# Sequence changes in an antibody Fv against diphthamide biosynthesis protein 3

The target is diphthamide biosynthesis protein 3 from Caenorhabditis elegans.

Target sequence (residues cited without a prefix): MSVFHDEVEIEDFEFDEEKDVYHYPCPCGDRFEIPREMLEMGEDVAQCPSCSLLIRVIYDPEDFVKLETISTSKPIAEPV

Starting Fv (heavy chain H: and light chain L:, each numbered sequentially): VH: QVQLVQSGAEVKKPGASVKVSCKGSGYTFSDYAMHWVRQAPGQRLEWIGEILVVYGITKYNQKFKGRVTLTVDISASTAYMELSSLRSEDTAVYYCARGDREIRLGGTLYIWGQGTLVTVSS VL: DVVMTQSPLSLPVTPGEPASISCRSSQSVVGFYGNNYLNWYLQKPGQSPQLLIYGASNRFSGVPDRFSGSGSGTDFTLKISRVEAEDVGVYYCMQHLLGSITFGQGTKVEIK

Predicted structure:
């Protein structure tokens, strides 16, 4: 059973463009992480890889839908 | 200079409890997690748990859950590890080790206390 | 639980010769960034452990360059290019991914 350490707005995360991952400082000295792909799938939990604390990520799901996609192969709100 | 100084050696009988202290100096105590690791004679290092000092949030190695309690006194810059229902198998050197914040890989432990020998004998 | 397995457990060496220690984890220790949550420690007799290598391959400050770490995922190696008398002790690999820390059995390096 998991206990959330905090709820954090996505705009307060730092984005790592190379790894395509959002991160936020963890009290343990590492960082909470959530890949952009997970936000696009509707996930809202970031996890610290060192201590396994969890935070809830607050965001507007529509901010993570690829609206410029017109192809039938990339639907809006596309969890895989 | 960053330093962790632990309380002195303890001799206990089976069934008793022990509380080991670890005083940090040379850094802002509440900014770092504190870990506890033990080593029985001739055995590998064994992680006991960690406490996120500013929040008092603990995580324990499941082997010790129910018998170990980690606490802190921030005003004294001191962490404590209490182990109850002692058995002869708990005879070990107990270390505190400060969590990482500079390398940003979490549980990378590079500041260690000197160790506290706890002997459990009948 | 992530089980860390080292080999050999005992490693007698001649000074000036190389040494190699293997560490295998029962599951991947790679975090979300692709970092390996794998450290190497040396514990000299009567001393606290000291960090040698972090992140599988990064030498900690003050560690001589004869020490090197390599590997990824589940298989890791520590090498000492030329063993010196001061290198005797027990070497441990350690994983620290996902809120748990486990150490290998240790490899005792001795001068033969």
């Amino acid at each position: 059973m998991s206990v959330f350490h905090d709820e954090v707005e996505i705009e307060d995360f730092e984005f790592d463009e190379e790894k395509d991952v959002y991160h936020y400082p963890c009290p343990c000295g590492d960082r909470f992480e959530i890949p952009r792909e997970m936000l696009e799938m509707g996930e809202d939990v970031a996890q610290c890889p060192s201590c396994s604390l969890l935070i809830r990520v607050i965001y507007d799901p529509e901010d993570f839908v690829k609206l410029e996609t017109i192809s039938t192969s990339k639907p809006i709100a596309e969890p895989v | 200079q960053v330093q962790l100084v632990q309380s002195g050696a303890e001799v206990k009988k089976p069934g008793a409890s022990v509380k080991v202290s670890c005083k940090g100096s040379g850094y802002t105590f509440s900014d770092y997690a504190m870990h506890w690791v033990r080593q029985a004679p001739g055995q590998r290092l064994e992680w006991i748990g960690e406490i996120l000092v500013v929040y008092g949030i603990t995580k324990y190695n499941q082997k010790f859950k129910g018998r170990v309690t980690l606490t802190v006194d921030i005003s004294a810059s001191t962490a404590y590890m209490e182990l109850s229902s002692l058995r002869s198998e708990d005879t070990a050197v107990y270390y505190c080790a400060r969590g990482d914040r500079e390398i940003r890989l979490g549980g990378t432990l590079y500041i260690w206390g000197q160790g506290t020998l706890v002997t459990v004998s009948s | 639980d992530v089980v860390m397995t080292q080999s050999p457990l005992s490693l007698p060496v001649t000074p000036g010769e190389p040494a190699s220690i293997s560490c295998r984890s029962s599951q991947s220790v790679v975090g979300f960034y692709g970092n390996n949550y794998l450290n190497w420690y040396l514990q000299k007799p009567g001393q606290s452990p000291q960090l040698l290598i972090y992140g599988a391959s990064n030498r900690f400050s003050g560690v001589p360059d004869r020490f090197s770490g390599s590997g990824s995922g589940t298989d890791f190696t520590l090498k000492i290019s030329r063993v010196e008398a001061e290198d005797v002790g027990v070497y441990y690999c350690m994983q620290h991914l996902l809120g748990s820390i486990t150490f290998g059995q240790g490899t005792k390096v001795e001068i033969k």

Nothing here is measured; structures and binding effects alike are computational predictions.

Trial 1. H:Y32G in CDR-H1 is paired with L:L97F in CDR-L3. The starting design cannot be placed reliably on the target, so the old contacts are unknown. Against that design, the variant's predicted binding is judged worse. Its placement is also uncertain, leaving no structural explanation.

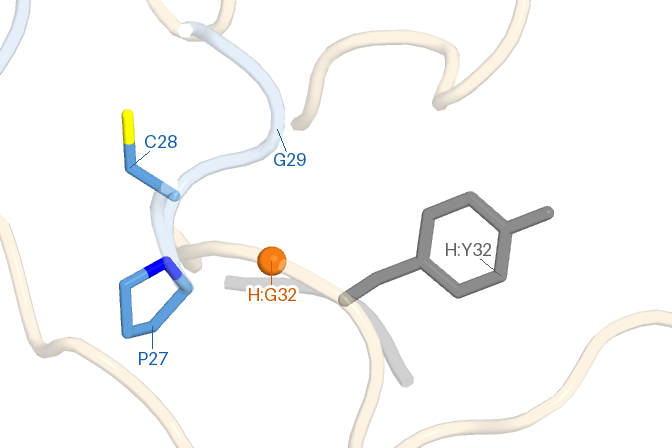
H:Y32G with target P27, C28 and G29, showing the old side chain in gray, the new in orange and target residues in blue. The close-ups each come from a single predicted structure, whose polar contacts are dashed; the text counts only contacts that most of the models share.

Trial 2. H:E50Y in CDR-H2 and L:F32Q in CDR-L1 replace residues whose partners are likewise unknown. Scoring suggests poorer binding to the target. No dependable arrangement emerges to explain why, and the starting design remains the current lead.

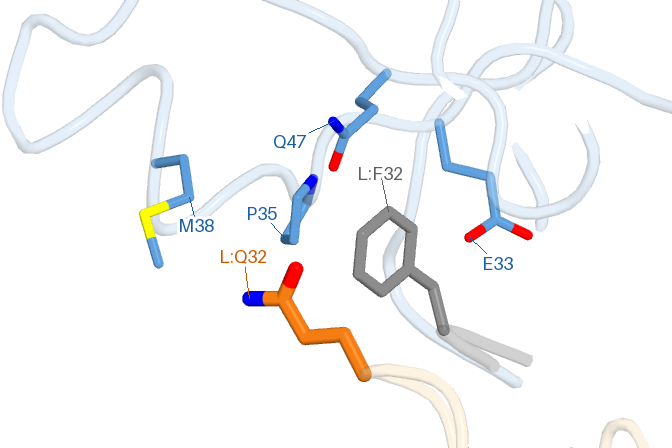
L:F32Q with target E33, P35, M38 and Q47.

Trial 3. L:G31S and L:Y33S put two serines in CDR-L1, again with no known contacts beforehand. Predicted binding is greatly improved, and this variant becomes the current lead. Both serines hydrogen-bond to target E33, and L:S31 rests against P49. Small hydroxyl donors probably suit this carboxylate, although the two contributions cannot be separated.

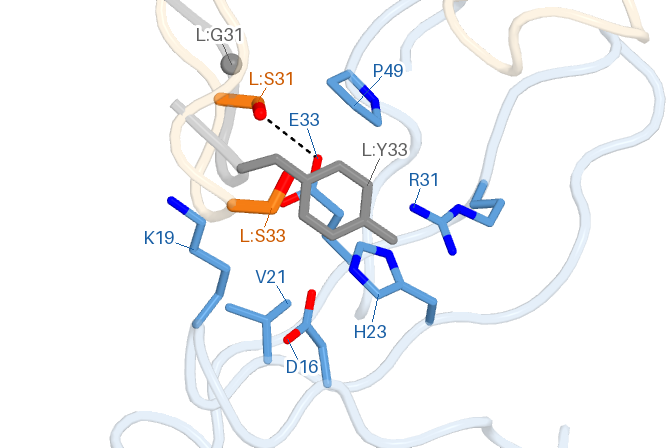
L:G31S and L:Y33S with target K19, H23, E33 and P49.

Trial 4. H:R104T and H:L105Y alter CDR-H3, where the arginine lies against the similarly charged target R31 and the leucine grazes D30 and S50. Against the current lead, predicted binding is judged about equivalent, so neither swap is kept. Threonine finds no lasting partner, and tyrosine remains peripheral. Relief of repulsion may offset the lost packing.

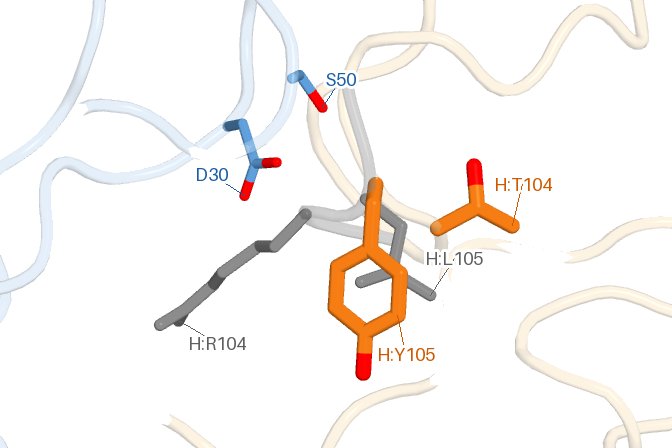
H:R104T and H:L105Y with target D30 and S50, the old binder superimposed on the new pose.

Trial 5. H:Y55F removes the hydroxyl from a CDR-H2 ring touching target H5 and P27, while H:R104Y replaces the arginine beside R31. Scoring suggests essentially unchanged binding. Both new rings retain the old packing partners, and H:R101 gains a hydrogen bond to the P27 backbone. The H:Y55 hydroxyl appears dispensable.

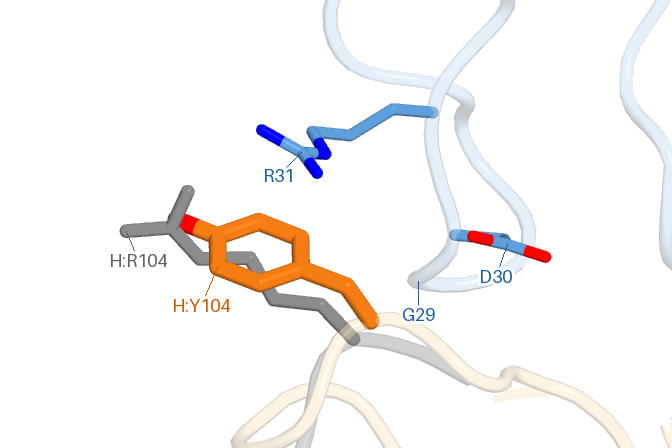
H:R104Y with target G29, D30 and R31.

Trial 6. H:Y32G and L:L97F are now made in the serine-bearing design, where H:Y32 has no stable contact and L:L97 touches P49. Predicted binding is improved, and both swaps join the current lead. H:G32 forms a main-chain hydrogen bond with P27, while L:F97 meets P49. Glycine may allow a closer approach, and aromatic rings suit proline. The contrast with trial 1 suggests that the pair helps only once CDR-L1 is anchored.

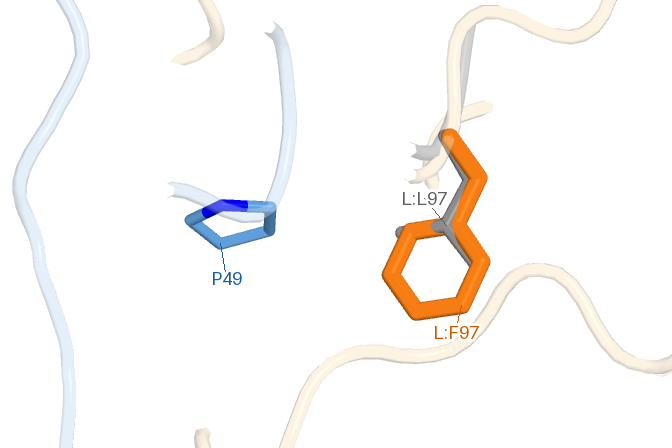
L:L97F with target P49.

Trial 7. H:G106N replaces a CDR-H3 glycine whose backbone bonds to S50, and L:F32Y extends a ring lying against E33, P35 and M38. Modelled binding is judged comparable to the current lead's. Asparagine keeps the bond and reaches C28; tyrosine trades M38 for a hydrogen bond to the K74 backbone. Gains and losses may cancel.

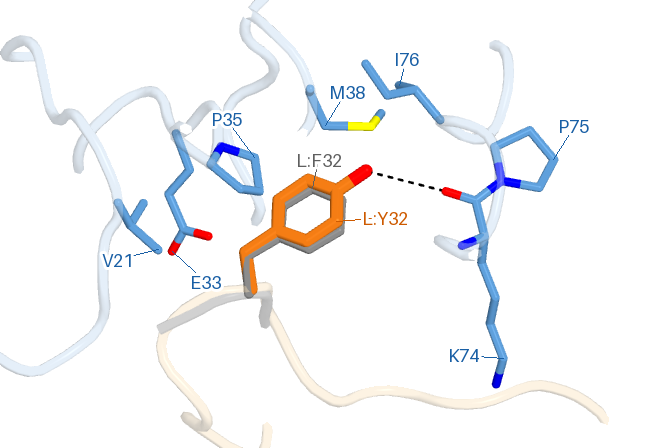
L:F32Y with target E33, P35, M38 and K74.

Trial 8. H:G32Y and the CDR-L3 swap L:G99I replace glycines that make main-chain hydrogen bonds with P27 and S50, respectively. Scoring suggests poorer binding. Isoleucine retains the S50 bond and touches C51, but tyrosine loses P27. Either that loss or a branched side chain constraining CDR-L3 could be responsible.

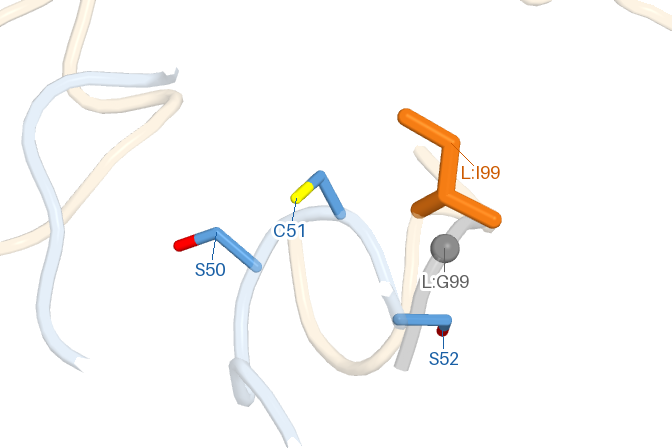
L:G99I with target S50, C51 and S52.

Trial 9. H:G106L and L:G99Q enlarge two glycines that hydrogen-bond to S50. Predicted binding is impaired. Leucine exchanges its bond for contact with C28, while glutamine keeps its own, touches C51 and bonds to S52. Elsewhere, H:L52 loses its packing against C28 and L:L98 against P49, suggesting that the added bulk displaces neighbors.

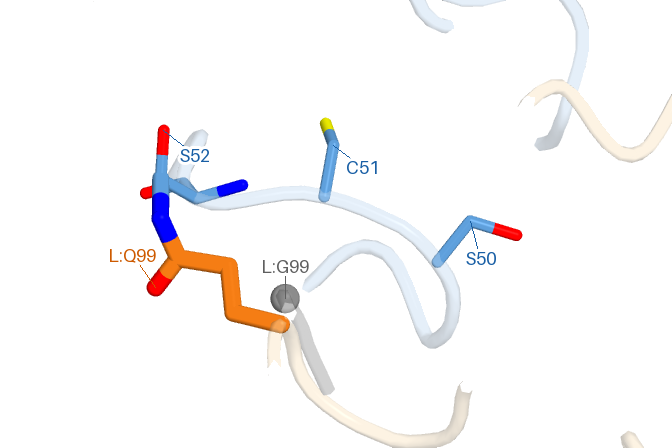
L:G99Q with target S50, C51 and S52.

Trial 10. L:Y37R replaces a CDR-L1 tyrosine that bonds to D30 and covers P49 and S50; L:G99V replaces the glycine bonded to S50. Against the current lead, predicted binding is judged far worse. Arginine forms salt bridges with D30 and E33, but valine loses the backbone bond and only brushes S50 and C51. Charge pairing apparently cannot compensate for a disturbed fit along this target loop.

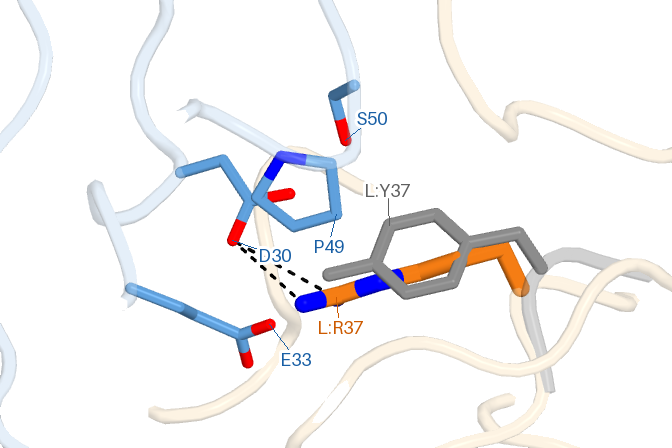
L:Y37R with target D30, E33, P49 and S50.

Trial 11. L:N35D changes a CDR-L1 residue with no persistent partner, and L:L98G removes a CDR-L3 side chain touching Q47 and P49. Scoring suggests little change in binding. Aspartate stays unengaged. Glycine retains the main-chain bond with P49, and both it and L:G99 gain backbone bonds to S52, perhaps making up for the lost packing.

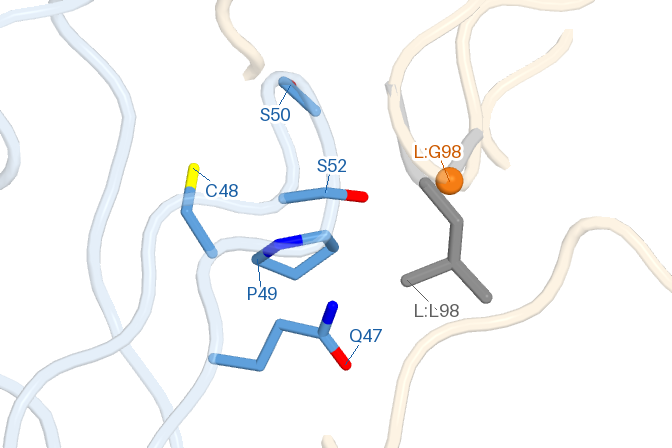
L:L98G with target Q47, P49 and S52.

Trial 12. L:S33Y replaces the serine bonded to K19, H23 and E33, and L:L98R replaces the leucine against Q47 and P49. Predicted binding is severely impaired. Arginine preserves the leucine's contacts. Tyrosine reaches D16 and lies against K19 and H23, but loses the side-chain bonds to H23 and E33. That loss is the likelier cause, though the added charge may contribute.

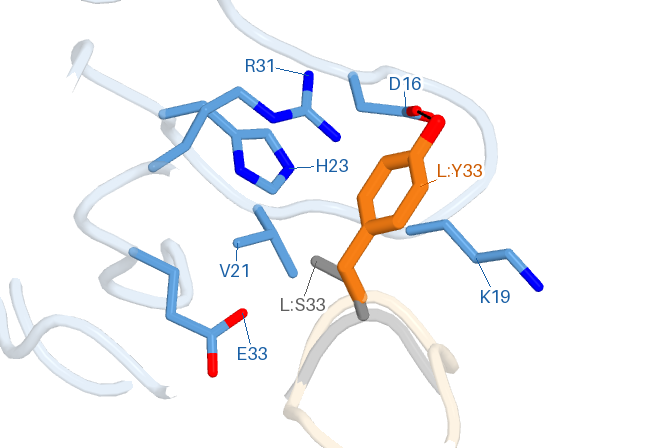
L:S33Y with target D16, K19, H23 and E33.

Trial 13. H:L105R changes the leucine skimming D30 and S50, while L:G99Q again replaces the glycine bonded to S50. Computed binding is judged worse than the current lead's. Arginine sits near the positive R31, glutamine shifts to S52, and H:G106 also lets go of S50. Repulsion and lost backbone bonds are both plausible causes.

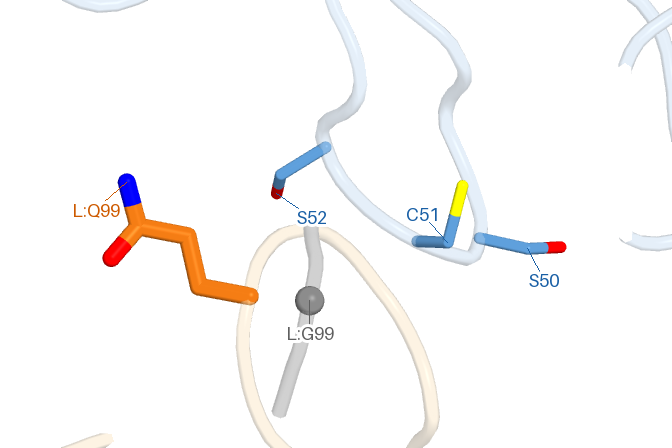
L:G99Q with target S50, C51 and S52.

Trial 14. L:S31I and L:L98H change two residues touching P49, the latter also touching Q47. Scoring suggests much poorer binding. Isoleucine presses against E33 and P49, histidine keeps only the main-chain bond with P49, and L:S33 loses its bonds to H23 and E33. A bulky nonpolar group may disrupt this polar network, though neither swap is isolated.

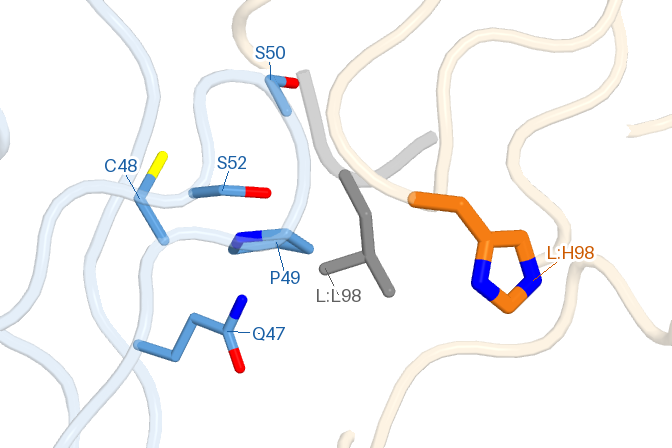
L:L98H with target Q47, P49 and S52.

Trial 15. L:F32L replaces the ring against E33, P35 and M38, and L:Y37H replaces the ring against D30, P49 and S50. Predicted binding is roughly preserved. Leucine keeps the same partners, while histidine stays on P49 and S50 and bonds to S50 instead of D30. Each seems an adequate chemical substitute.

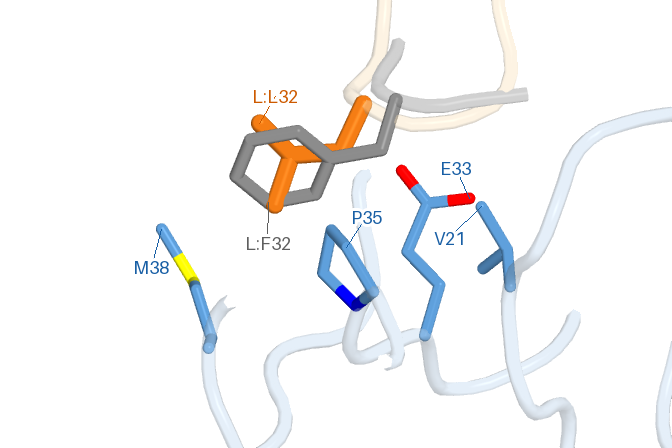
L:F32L with target V21, E33, P35 and M38.

Trial 16. H:R104W removes the charge beside R31, and L:Y37I removes the tyrosine bonded to D30. Against the current lead, predicted binding is judged about equivalent. Tryptophan spreads across P25, G29, D30 and R31, but isoleucine touches only P49, and H:G106 and L:G99 lose their S50 bonds. Broader packing may balance the missing hydrogen bonds.

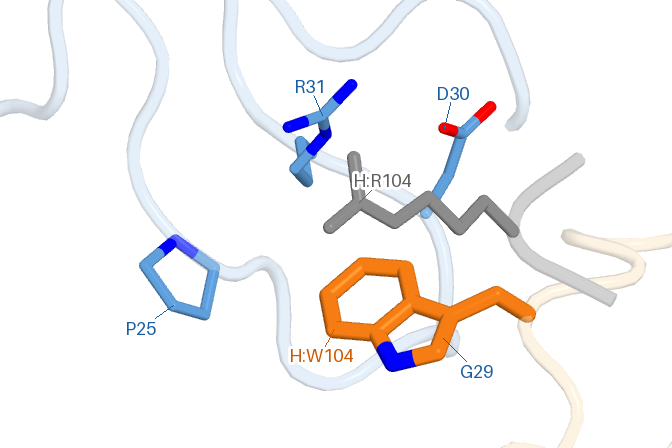
H:R104W with target P25, G29, D30 and R31.

Trial 17. H:R104T shortens the side chain against R31, and L:L98G removes the one against Q47 and P49. Scoring suggests broadly unchanged binding. Threonine scarcely reaches D30, and the backbone bonds to S52 from trial 11 reappear. Neither original side chain seems essential.

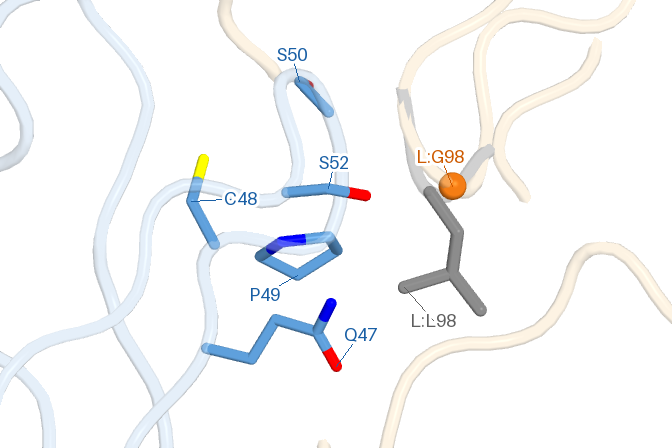
L:L98G with target Q47, P49 and S52.

Trial 18. H:Y55S removes the ring against target H5 and P27, and L:F32M removes the ring against E33, P35 and M38. Predicted binding is impaired. Serine makes no sustained contact, and methionine holds only P35, losing the backbone bond to E33. Reduced coverage of either patch could explain the decline.

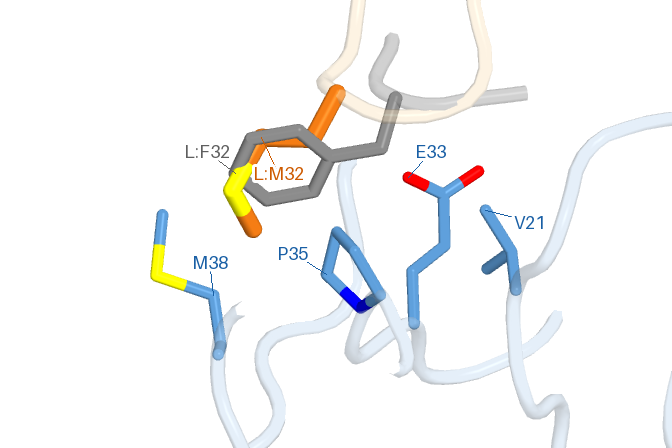
L:F32M with target V21, E33, P35 and M38.

Trial 19. H:G106A adds a methyl group to the glycine bonded to S50, and L:N35D changes the unengaged asparagine. Predicted binding is judged slightly better, making this the current lead. Alanine trades the S50 bond for packing against C28, aspartate just reaches R31, and H:R104 gains a salt bridge with D30. Since L:N35D brings no evident benefit in trial 11, alanine may matter more, but neither is tested alone.

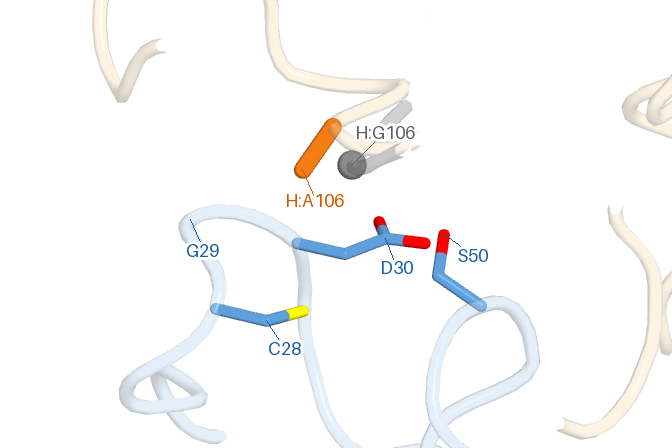
H:G106A with target C28, G29, D30 and S50.

The best design overall is that of trial 19, carrying H:Y32G, H:G106A, L:G31S, L:Y33S, L:N35D and L:L97F. It has a confidently modelled interface and is predicted to bind far better than the starting design.

Final Fv: VH: QVQLVQSGAEVKKPGASVKVSCKGSGYTFSDGAMHWVRQAPGQRLEWIGEILVVYGITKYNQKFKGRVTLTVDISASTAYMELSSLRSEDTAVYYCARGDREIRLAGTLYIWGQGTLVTVSS VL: DVVMTQSPLSLPVTPGEPASISCRSSQSVVSFSGDNYLNWYLQKPGQSPQLLIYGASNRFSGVPDRFSGSGSGTDFTLKISRVEAEDVGVYYCMQHFLGSITFGQGTKVEIK

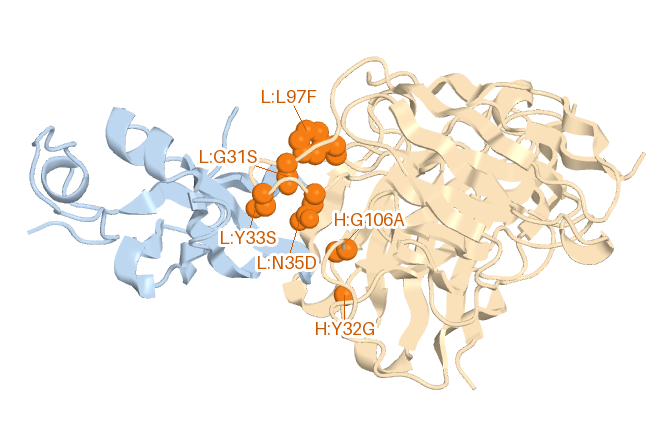
The final complex, with the target pale blue, the binder pale orange and side chains that differ from the start as orange spheres.

For this target, the predictions most strongly favor small polar residues at L:31 and L:33, with L:S33 hydrogen-bonding to H23 and E33. Between them, phenylalanine at L:32 covers P35 and M38, and leucine or tyrosine appears acceptable. Around target P49, the favored arrangement combines L:F97, L:Y37 and main-chain bonds from L:L98 and L:G99. In the heavy chain, the predictions favor an aromatic ring at H:55 against P27, glycine at H:32 and a small residue at H:106 beside C28. The nonpolar H:L52 and H:I57 cover target L53, although neither is varied.

The predictions disfavor bulk at L:31 or L:33, and every variant replacing L:G99 fares worse. Loss of the H:55 ring and positive charge at H:105 also accompany declines, whereas H:104 tolerates varied side chains. Because all swaps come in pairs, these single-position preferences remain inferences. Overall, the predictions favor preserving the serine network and the close backbone fit over adding larger side chains for extra contacts.